Mutational analysis of a nanobody designed against an (Fe-S)-binding protein

The target is an (Fe-S)-binding protein from a Deltaproteobacteria bacterium, possibly a single domain of it. The site is mostly helical, with adjoining loops, and mixes charged and hydrophobic side chains. All structures and changes in binding are computed, not measured.

Target sequence: MGHLAQREEVLRELRKRLHRNPIGLPEHATVYEILSILFSEREAWVGARFPFGAVTLHEISQAVGIAEPELSEILEGMARKGLVISTKKAEERRYVLAMSMTGFFEFTFMRTNESLPMKRLAELMYTYRHTPEFVQEFFGSPTPRGRALIYGDVLPPVRSEVFP

Starting nanobody: QVQLQESGGGLVQPGGSLRLSCTASESILILHAMGWYRQISGKERELVARIRSVGGITDYSDSVKGRFTITRDNTKNTVYLQMNSLKRGDTAVYYCNAKRLLWGELYNIWGQGTQVTVSS

Modelled complex:
Amino acid sequence: MGHLAQREEVLRELRKRLHRNPIGLPEHATVYEILSILFSEREAWVGARFPFGAVTLHEISQAVGIAEPELSEILEGMARKGLVISTKKAEERRYVLAMSMTGFFEFTFMRTNESLPMKRLAELMYTYRHTPEFVQEFFGSPTPRGRALIYGDVLPPVRSEVFP
Amino acid sequence: QVQLQESGGGLVQPGGSLRLSCTASESILILHAMGWYRQISGKERELVARIRSVGGITDYSDSVKGRFTITRDNTKNTVYLQMNSLKRGDTAVYYCNAKRLLWGELYNIWGQGTQVTVSS
Repeated sequence: MGHLAQREEVLRELRKRLHRNPIGLPEHATVYEILSILFSEREAWVGARFPFGAVTLHEISQAVGIAEPELSEILEGMARKGLVISTKKAEERRYVLAMSMTGFFEFTFMRTNESLPMKRLAELMYTYRHTPEFVQEFFGSPTPRGRALIYGDVLPPVRSEVFP
Repeated sequence: QVQLQESGGGLVQPGGSLRLSCTASESILILHAMGWYRQISGKERELVARIRSVGGITDYSDSVKGRFTITRDNTKNTVYLQMNSLKRGDTAVYYCNAKRLLWGELYNIWGQGTQVTVSS
């Protein structure tokens, strides 16, 4: 297989995993650049195989095939970037992969992180959020009104009749 | 991996027109840019026209501005080069190019090339 194809597969798997969230992550050159900035190749491997829900270090280790000491370091790095959120419940630490591009924006930009090219990332996120593909996905949420605006027939003109 | 299939080259008289097509094997939305380069005999390959995924920004070489137009059809995964007012100096092998950007590395994807010959 070509060099491009091997490196590409990890990012494609990550995007597919994130696409399964309630607001998905449609394919676009910008989203792949965003993911390339946010995730190292090792972190993308972990993210692509990250179980849904709040899971323990052991559960993640079993899912991704990385021993817990190394995995703990990877998760800490991801948490510093806002890609993973940890919580403690009943004396047990659990981890959640950030749910959506919107969530990445909030957590990443709320944290000071000198290792990330934050200006470029902000430009890409702005661009991606305004693509027709993302707009269609965003408005295709469970609310029927949003889906009608993106995927369906043009809504009829609103007729307002005001009584004195 | 993305593959590019070119079509539309051929023989044409000066002043004539041709339309080149380049169809990608998967969605062109994943490509950073697509475009056309040409190699005039005895010269290095040079940019002719390019269209970027973001914003649809187009770039043209000075020698083709006003005569060539690049367009994109995302639903057909195809980029077109409309070549009008062709000149003998436009005779070249035309190559479709796509750019893929992953983890800071820029990958070039090339088509096989198609001959355009402008001759009376």

Numbering runs sequentially along each chain and follows no antibody scheme. Each mutant is made from, and compared with, the best design so far, called the reference.

According to the prediction, p.Leu102Phe with p.Tyr107Arg makes the binder far worse at holding the target. In CDR3 of the reference, Leu102 rests against target Leu4, Glu8 and Leu11, while Tyr107 lies against target His3 and Leu4 and hydrogen-bonds to His3 and Arg7. The mutant has no reliable pose. Crowding by phenylalanine or repulsion from target Arg7 could be responsible.

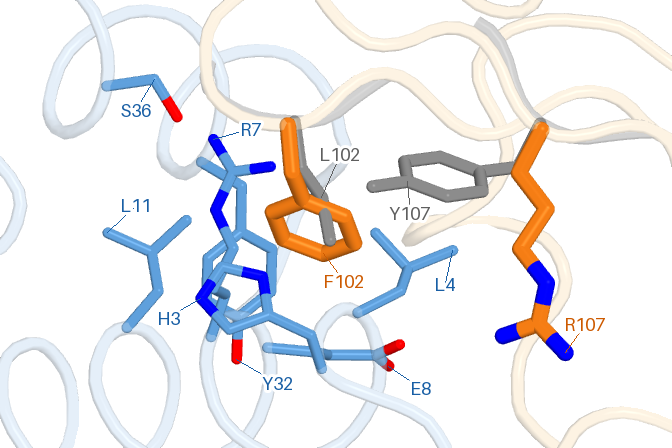
Mutations p.Leu102Phe and p.Tyr107Arg near target His3, Leu4, Arg7, Glu8 and Leu11, with old side chains gray, new ones orange and target residues blue. Here and below, any dashes link polar atoms that lie close in one sampled model; some don't hold up in repeat predictions, and the text doesn't count them.

Our model estimates that p.Leu102Ile with p.Asn108His leaves binding about the same. Isoleucine keeps the leucine's contacts and adds target Arg7, while position 108 makes no stable contact in either form. Binder Trp103 exchanges hydrogen bonds to the target backbone at Ser36 and Phe39 for one at Arg7. A similarly sized aliphatic residue appears tolerated at 102, but the reference stands.

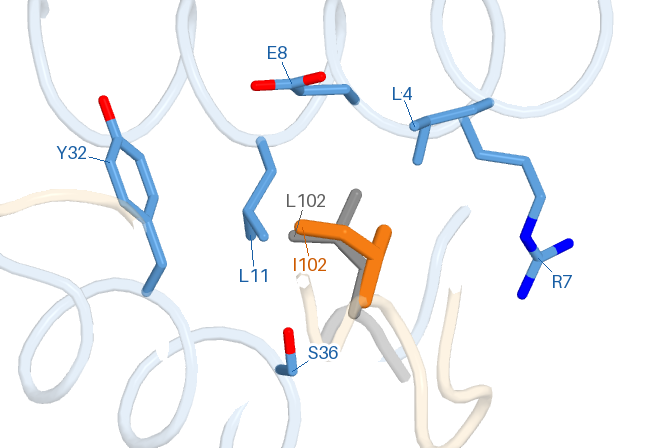
Mutation p.Leu102Ile near target Leu4, Arg7, Glu8 and Leu11.

The mutant carrying p.Ile30Leu and p.Ile109Arg shows a large loss in predicted affinity. Ile30, in CDR1, normally sits against target Glu27 and Tyr32, and Ile109, in CDR3, grazes target Leu4. No dependable pose emerges, so the altered shape at 30 cannot be separated from the new charge at 109.

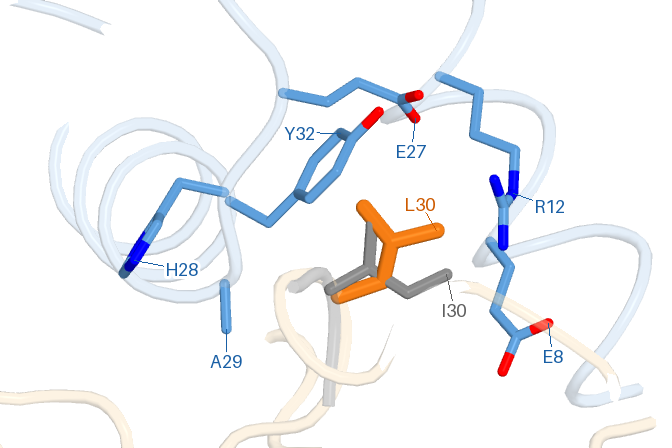
Mutation p.Ile30Leu near target Glu27, His28, Ala29 and Tyr32.

Once p.Glu26Trp and p.Ile30Met are made, the binder is expected to grip the target far more loosely than the reference does. Tryptophan cannot form the salt bridge from CDR1 Glu26 to target Arg12, and methionine replaces a compact, branched side chain with a flexible one. Either may matter, since the mutant cannot be placed with confidence.

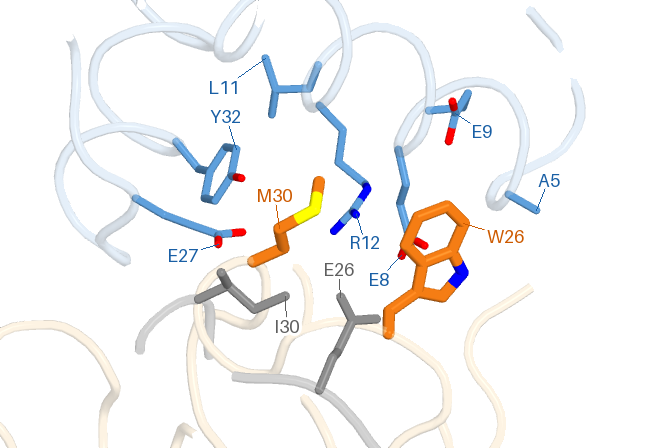
Mutations p.Glu26Trp and p.Ile30Met near target Glu8, Arg12, Glu27 and Tyr32.

Against the target, p.Ile30Asn is predicted to perform far worse than the reference. This single mutation is enough to leave the pose uncertain. Asparagine is close to isoleucine in size but polar, which suggests that the contact with target Glu27 and the Tyr32 ring depends on a nonpolar surface, a particular shape, or both.

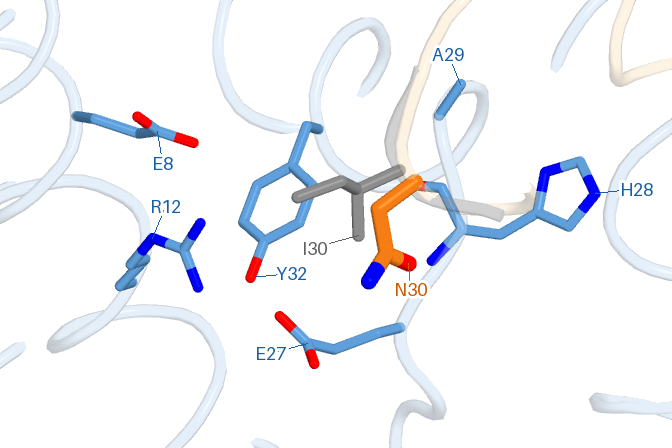
Mutation p.Ile30Asn, laid onto the reference pose, near target Glu27, His28, Ala29 and Tyr32.

Computed affinity after p.Glu26Tyr and p.Leu102Phe is greatly reduced. The mutant gives up the charge that pairs with target Arg12, puts a ring where leucine meets target Leu4, Glu8 and Leu11, and yields no credible pose. Neither an aromatic residue at 26 nor Phe102 has been tested alone, so both remain suspects.

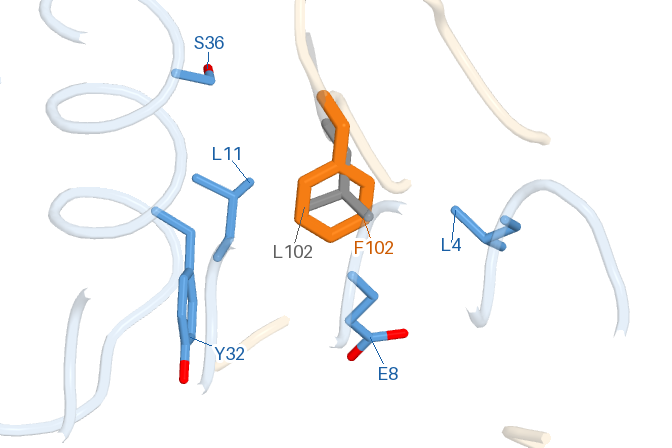
Mutation p.Leu102Phe near target Leu4, Glu8 and Leu11.

According to the prediction, p.Leu29Ile with p.Lys99Glu makes the binder better at holding the target. In CDR1, Ile29 keeps the leucine's contacts with target His28 and Glu133 and its main-chain hydrogen bond to target Ala29. Position 99, in CDR3, has no lasting target contact with either charge. These contacts do not explain the gain, and neither mutation can be credited alone. Both are carried forward in the new reference.

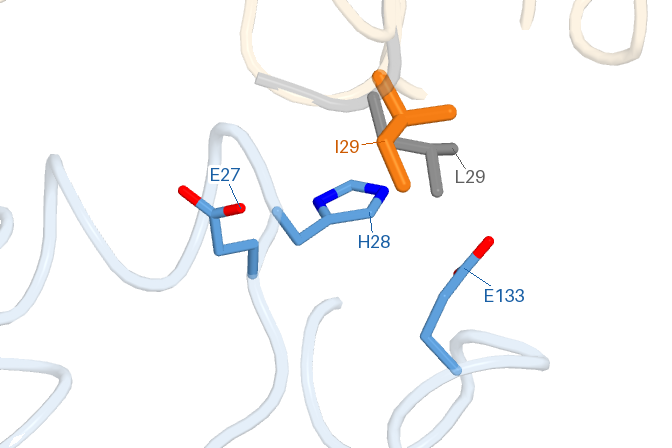
Mutation p.Leu29Ile near target Glu27, His28 and Glu133.

Our model estimates that p.Leu102Ala sharply diminishes binding. Leu102 now nestles against target Arg7, Glu8 and Leu11, which alanine hardly reaches. Binder Arg100 also loses contact with target Tyr32, Trp103 its main-chain hydrogen bond to target Ser36, and Tyr107 its bond to target Arg7. The bulk at 102 probably both covers the helix and braces the surrounding loop.

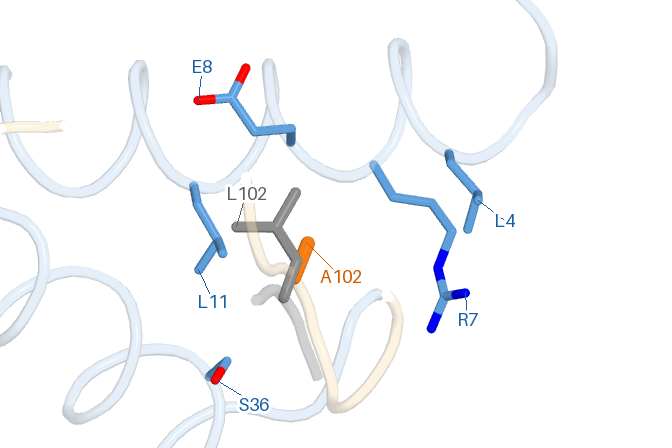
Mutation p.Leu102Ala near target Arg7, Glu8 and Leu11.

The mutant carrying p.Ile29His and p.Leu31Asn suffers a large loss in modelled affinity. In the reference, Ile29 lies against target His28 and Glu133, and Leu31 only brushes target Ala29. With both made polar, no convincing pose remains. CDR1 may need this hydrophobic character for contact or for its own conformation.

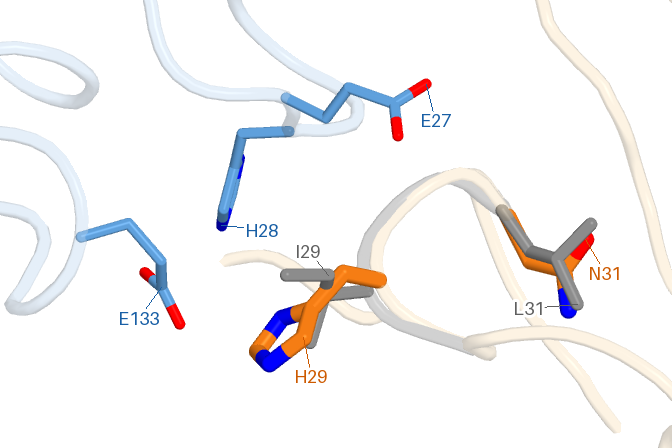
Mutations p.Ile29His and p.Leu31Asn, laid onto the reference pose, near target Glu27, His28 and Glu133.

With p.Ile30Leu and p.Leu102Ala in place, the predicted grip is far looser than that of the reference. Leu30 keeps target Glu27 but trades Tyr32 for His28, and Ala102 retains only target Glu8. Binder Trp103 loses its hydrogen bonds to target Ser36, gaining one to the Arg7 backbone. Because p.Leu102Ala is very costly by itself, the share due to Leu30 is unknown.

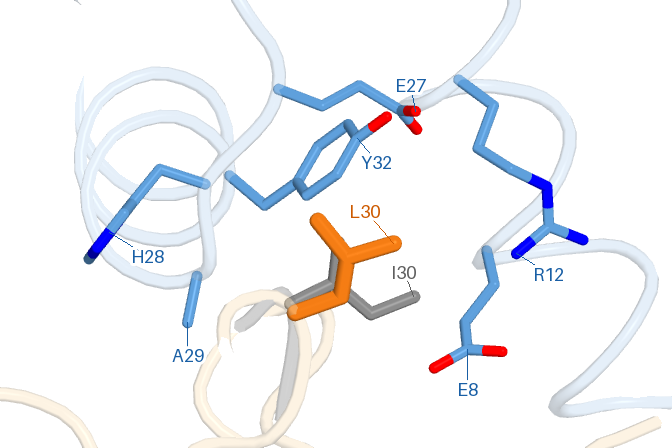
Mutation p.Ile30Leu near target Glu27, His28, Ala29 and Tyr32.

Against the target, p.Trp103Phe is computed to perform far worse than the reference. Trp103, in CDR3, is lodged among target Arg7, Val10, Leu11, Ser36, Ser40, Glu41 and Ala44, and its side chain hydrogen-bonds to the backbone of target Ser36 and Phe39. Phenylalanine stays in this pocket and touches Phe39, but loses those bonds and the packing with Val10 and Ser36. Binder Ile29 and Arg100 also shed contacts. The pocket seems to need the indole's size, its hydrogen-bond donor, or both.

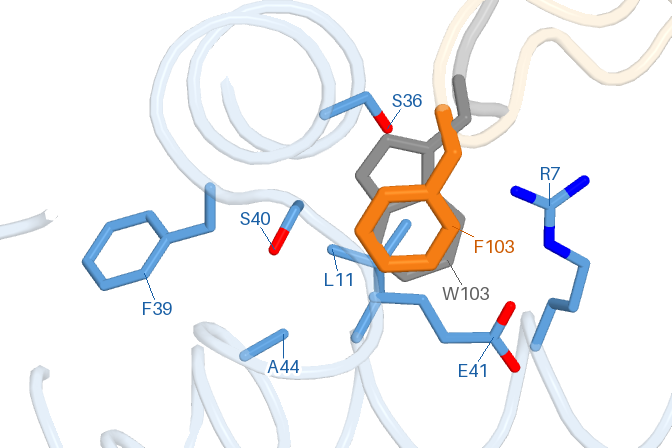
Mutation p.Trp103Phe near target Arg7, Leu11, Ser36, Phe39, Ser40, Glu41 and Ala44.

Predicted affinity after p.Tyr107Thr and p.Ile109Leu is much reduced. Tyr107 hydrogen-bonds to target His3 and Arg7 in the reference, and both it and Ile109 lean on target Leu4. The mutant has no trustworthy pose. Threonine keeps a hydroxyl but plausibly lacks the necessary reach, although the mutation at 109 may contribute.

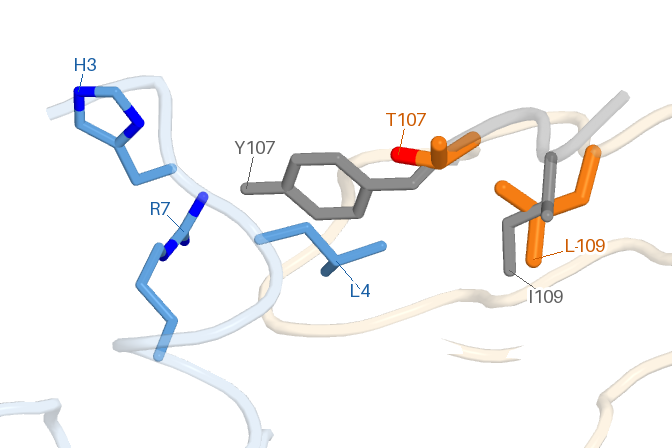
Mutations p.Tyr107Thr and p.Ile109Leu near target His3, Leu4 and Arg7.

According to the prediction, p.Ser53Thr improves the binder's hold on the target. Ser53, in CDR2, makes no persistent contact, whereas threonine lightly touches target His28 and Ala29. The added methyl may fill a little space or steady the loop, though so faint a contact is only a partial explanation. This mutant becomes the reference.

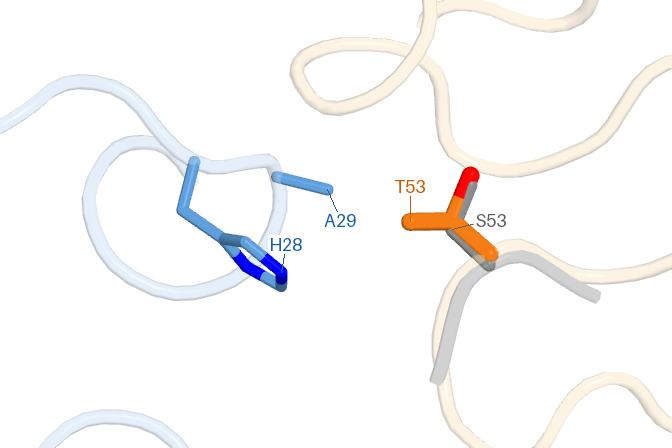
Mutation p.Ser53Thr near target His28 and Ala29.

Our model estimates that p.Leu101Arg greatly weakens binding. Both side chains at this CDR3 position lie against target Glu33, but arginine forms no salt bridge with it. Meanwhile binder Arg100 loses target Leu4 and Tyr32, and Leu102 loses target Arg7. The long, charged side chain apparently unsettles its neighbours without compensation.

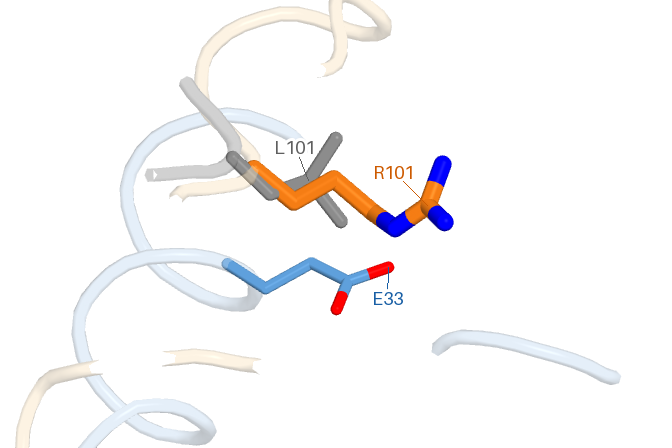
Mutation p.Leu101Arg beside target Glu33.

The mutant carrying p.Ile30Phe and p.Ile109Arg shows a steep fall in predicted affinity. It replaces the isoleucines that meet target Glu27 and Tyr32 on one side and Leu4 on the other, and its pose is unresolved. Excess bulk at 30 and charge beside a hydrophobic residue at 109 are both plausible causes.

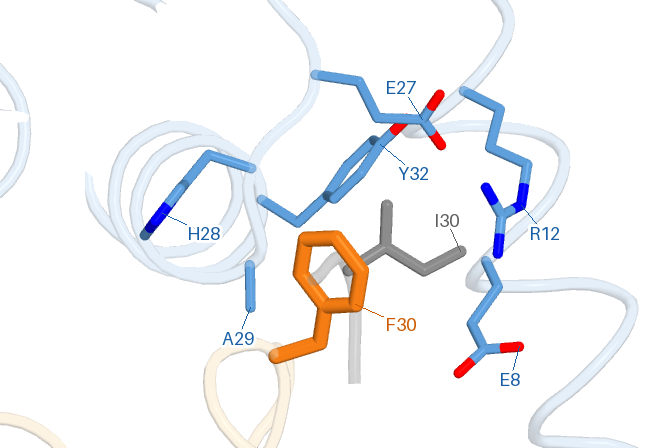
Mutation p.Ile30Phe near target Glu27, His28, Ala29 and Tyr32.

The best design carries p.Leu29Ile, p.Ser53Thr and p.Lys99Glu. It is predicted to bind far better than the starting nanobody, with moderate confidence in the modelled interface.

Final nanobody: QVQLQESGGGLVQPGGSLRLSCTASESIIILHAMGWYRQISGKERELVARIRTVGGITDYSDSVKGRFTITRDNTKNTVYLQMNSLKRGDTAVYYCNAERLLWGELYNIWGQGTQVTVSS

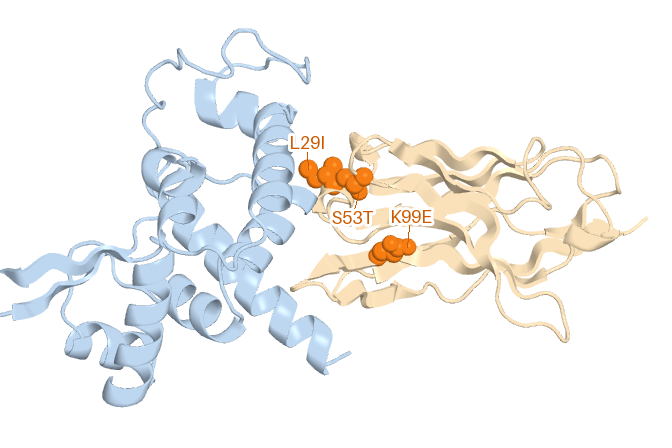
The final complex, with the target pale blue, the binder pale orange and side chains that differ from the start as orange spheres.

For this target, the predictions favor a CDR3 anchored by Trp103 in the pocket around target Leu11 and Ser36, with leucine or isoleucine at 102 and leucine at 101. In CDR1 they favor Ile30 against target Tyr32 and an aliphatic residue at 29 against target His28, with Thr53 nearby in CDR2. Ile29 and Glu99 are supported only as a pair. The best design also retains salt bridges from binder Glu26, Arg100 and Glu105 to target Arg12, Glu8 and Arg7, respectively, and keeps Tyr107 and Ile109 over target Leu4, although none of these five positions is tested alone.

The predictions most clearly disfavor shrinking 102 to alanine or 103 to phenylalanine, asparagine at 30, and arginine at 101 despite the neighbouring target glutamate. Aromatic residues at 26, 30 or 102, other replacements of Ile30, polar residues at 29 and 31, and substitutions at 107 or 109 also warrant caution, on the weaker evidence of double mutants.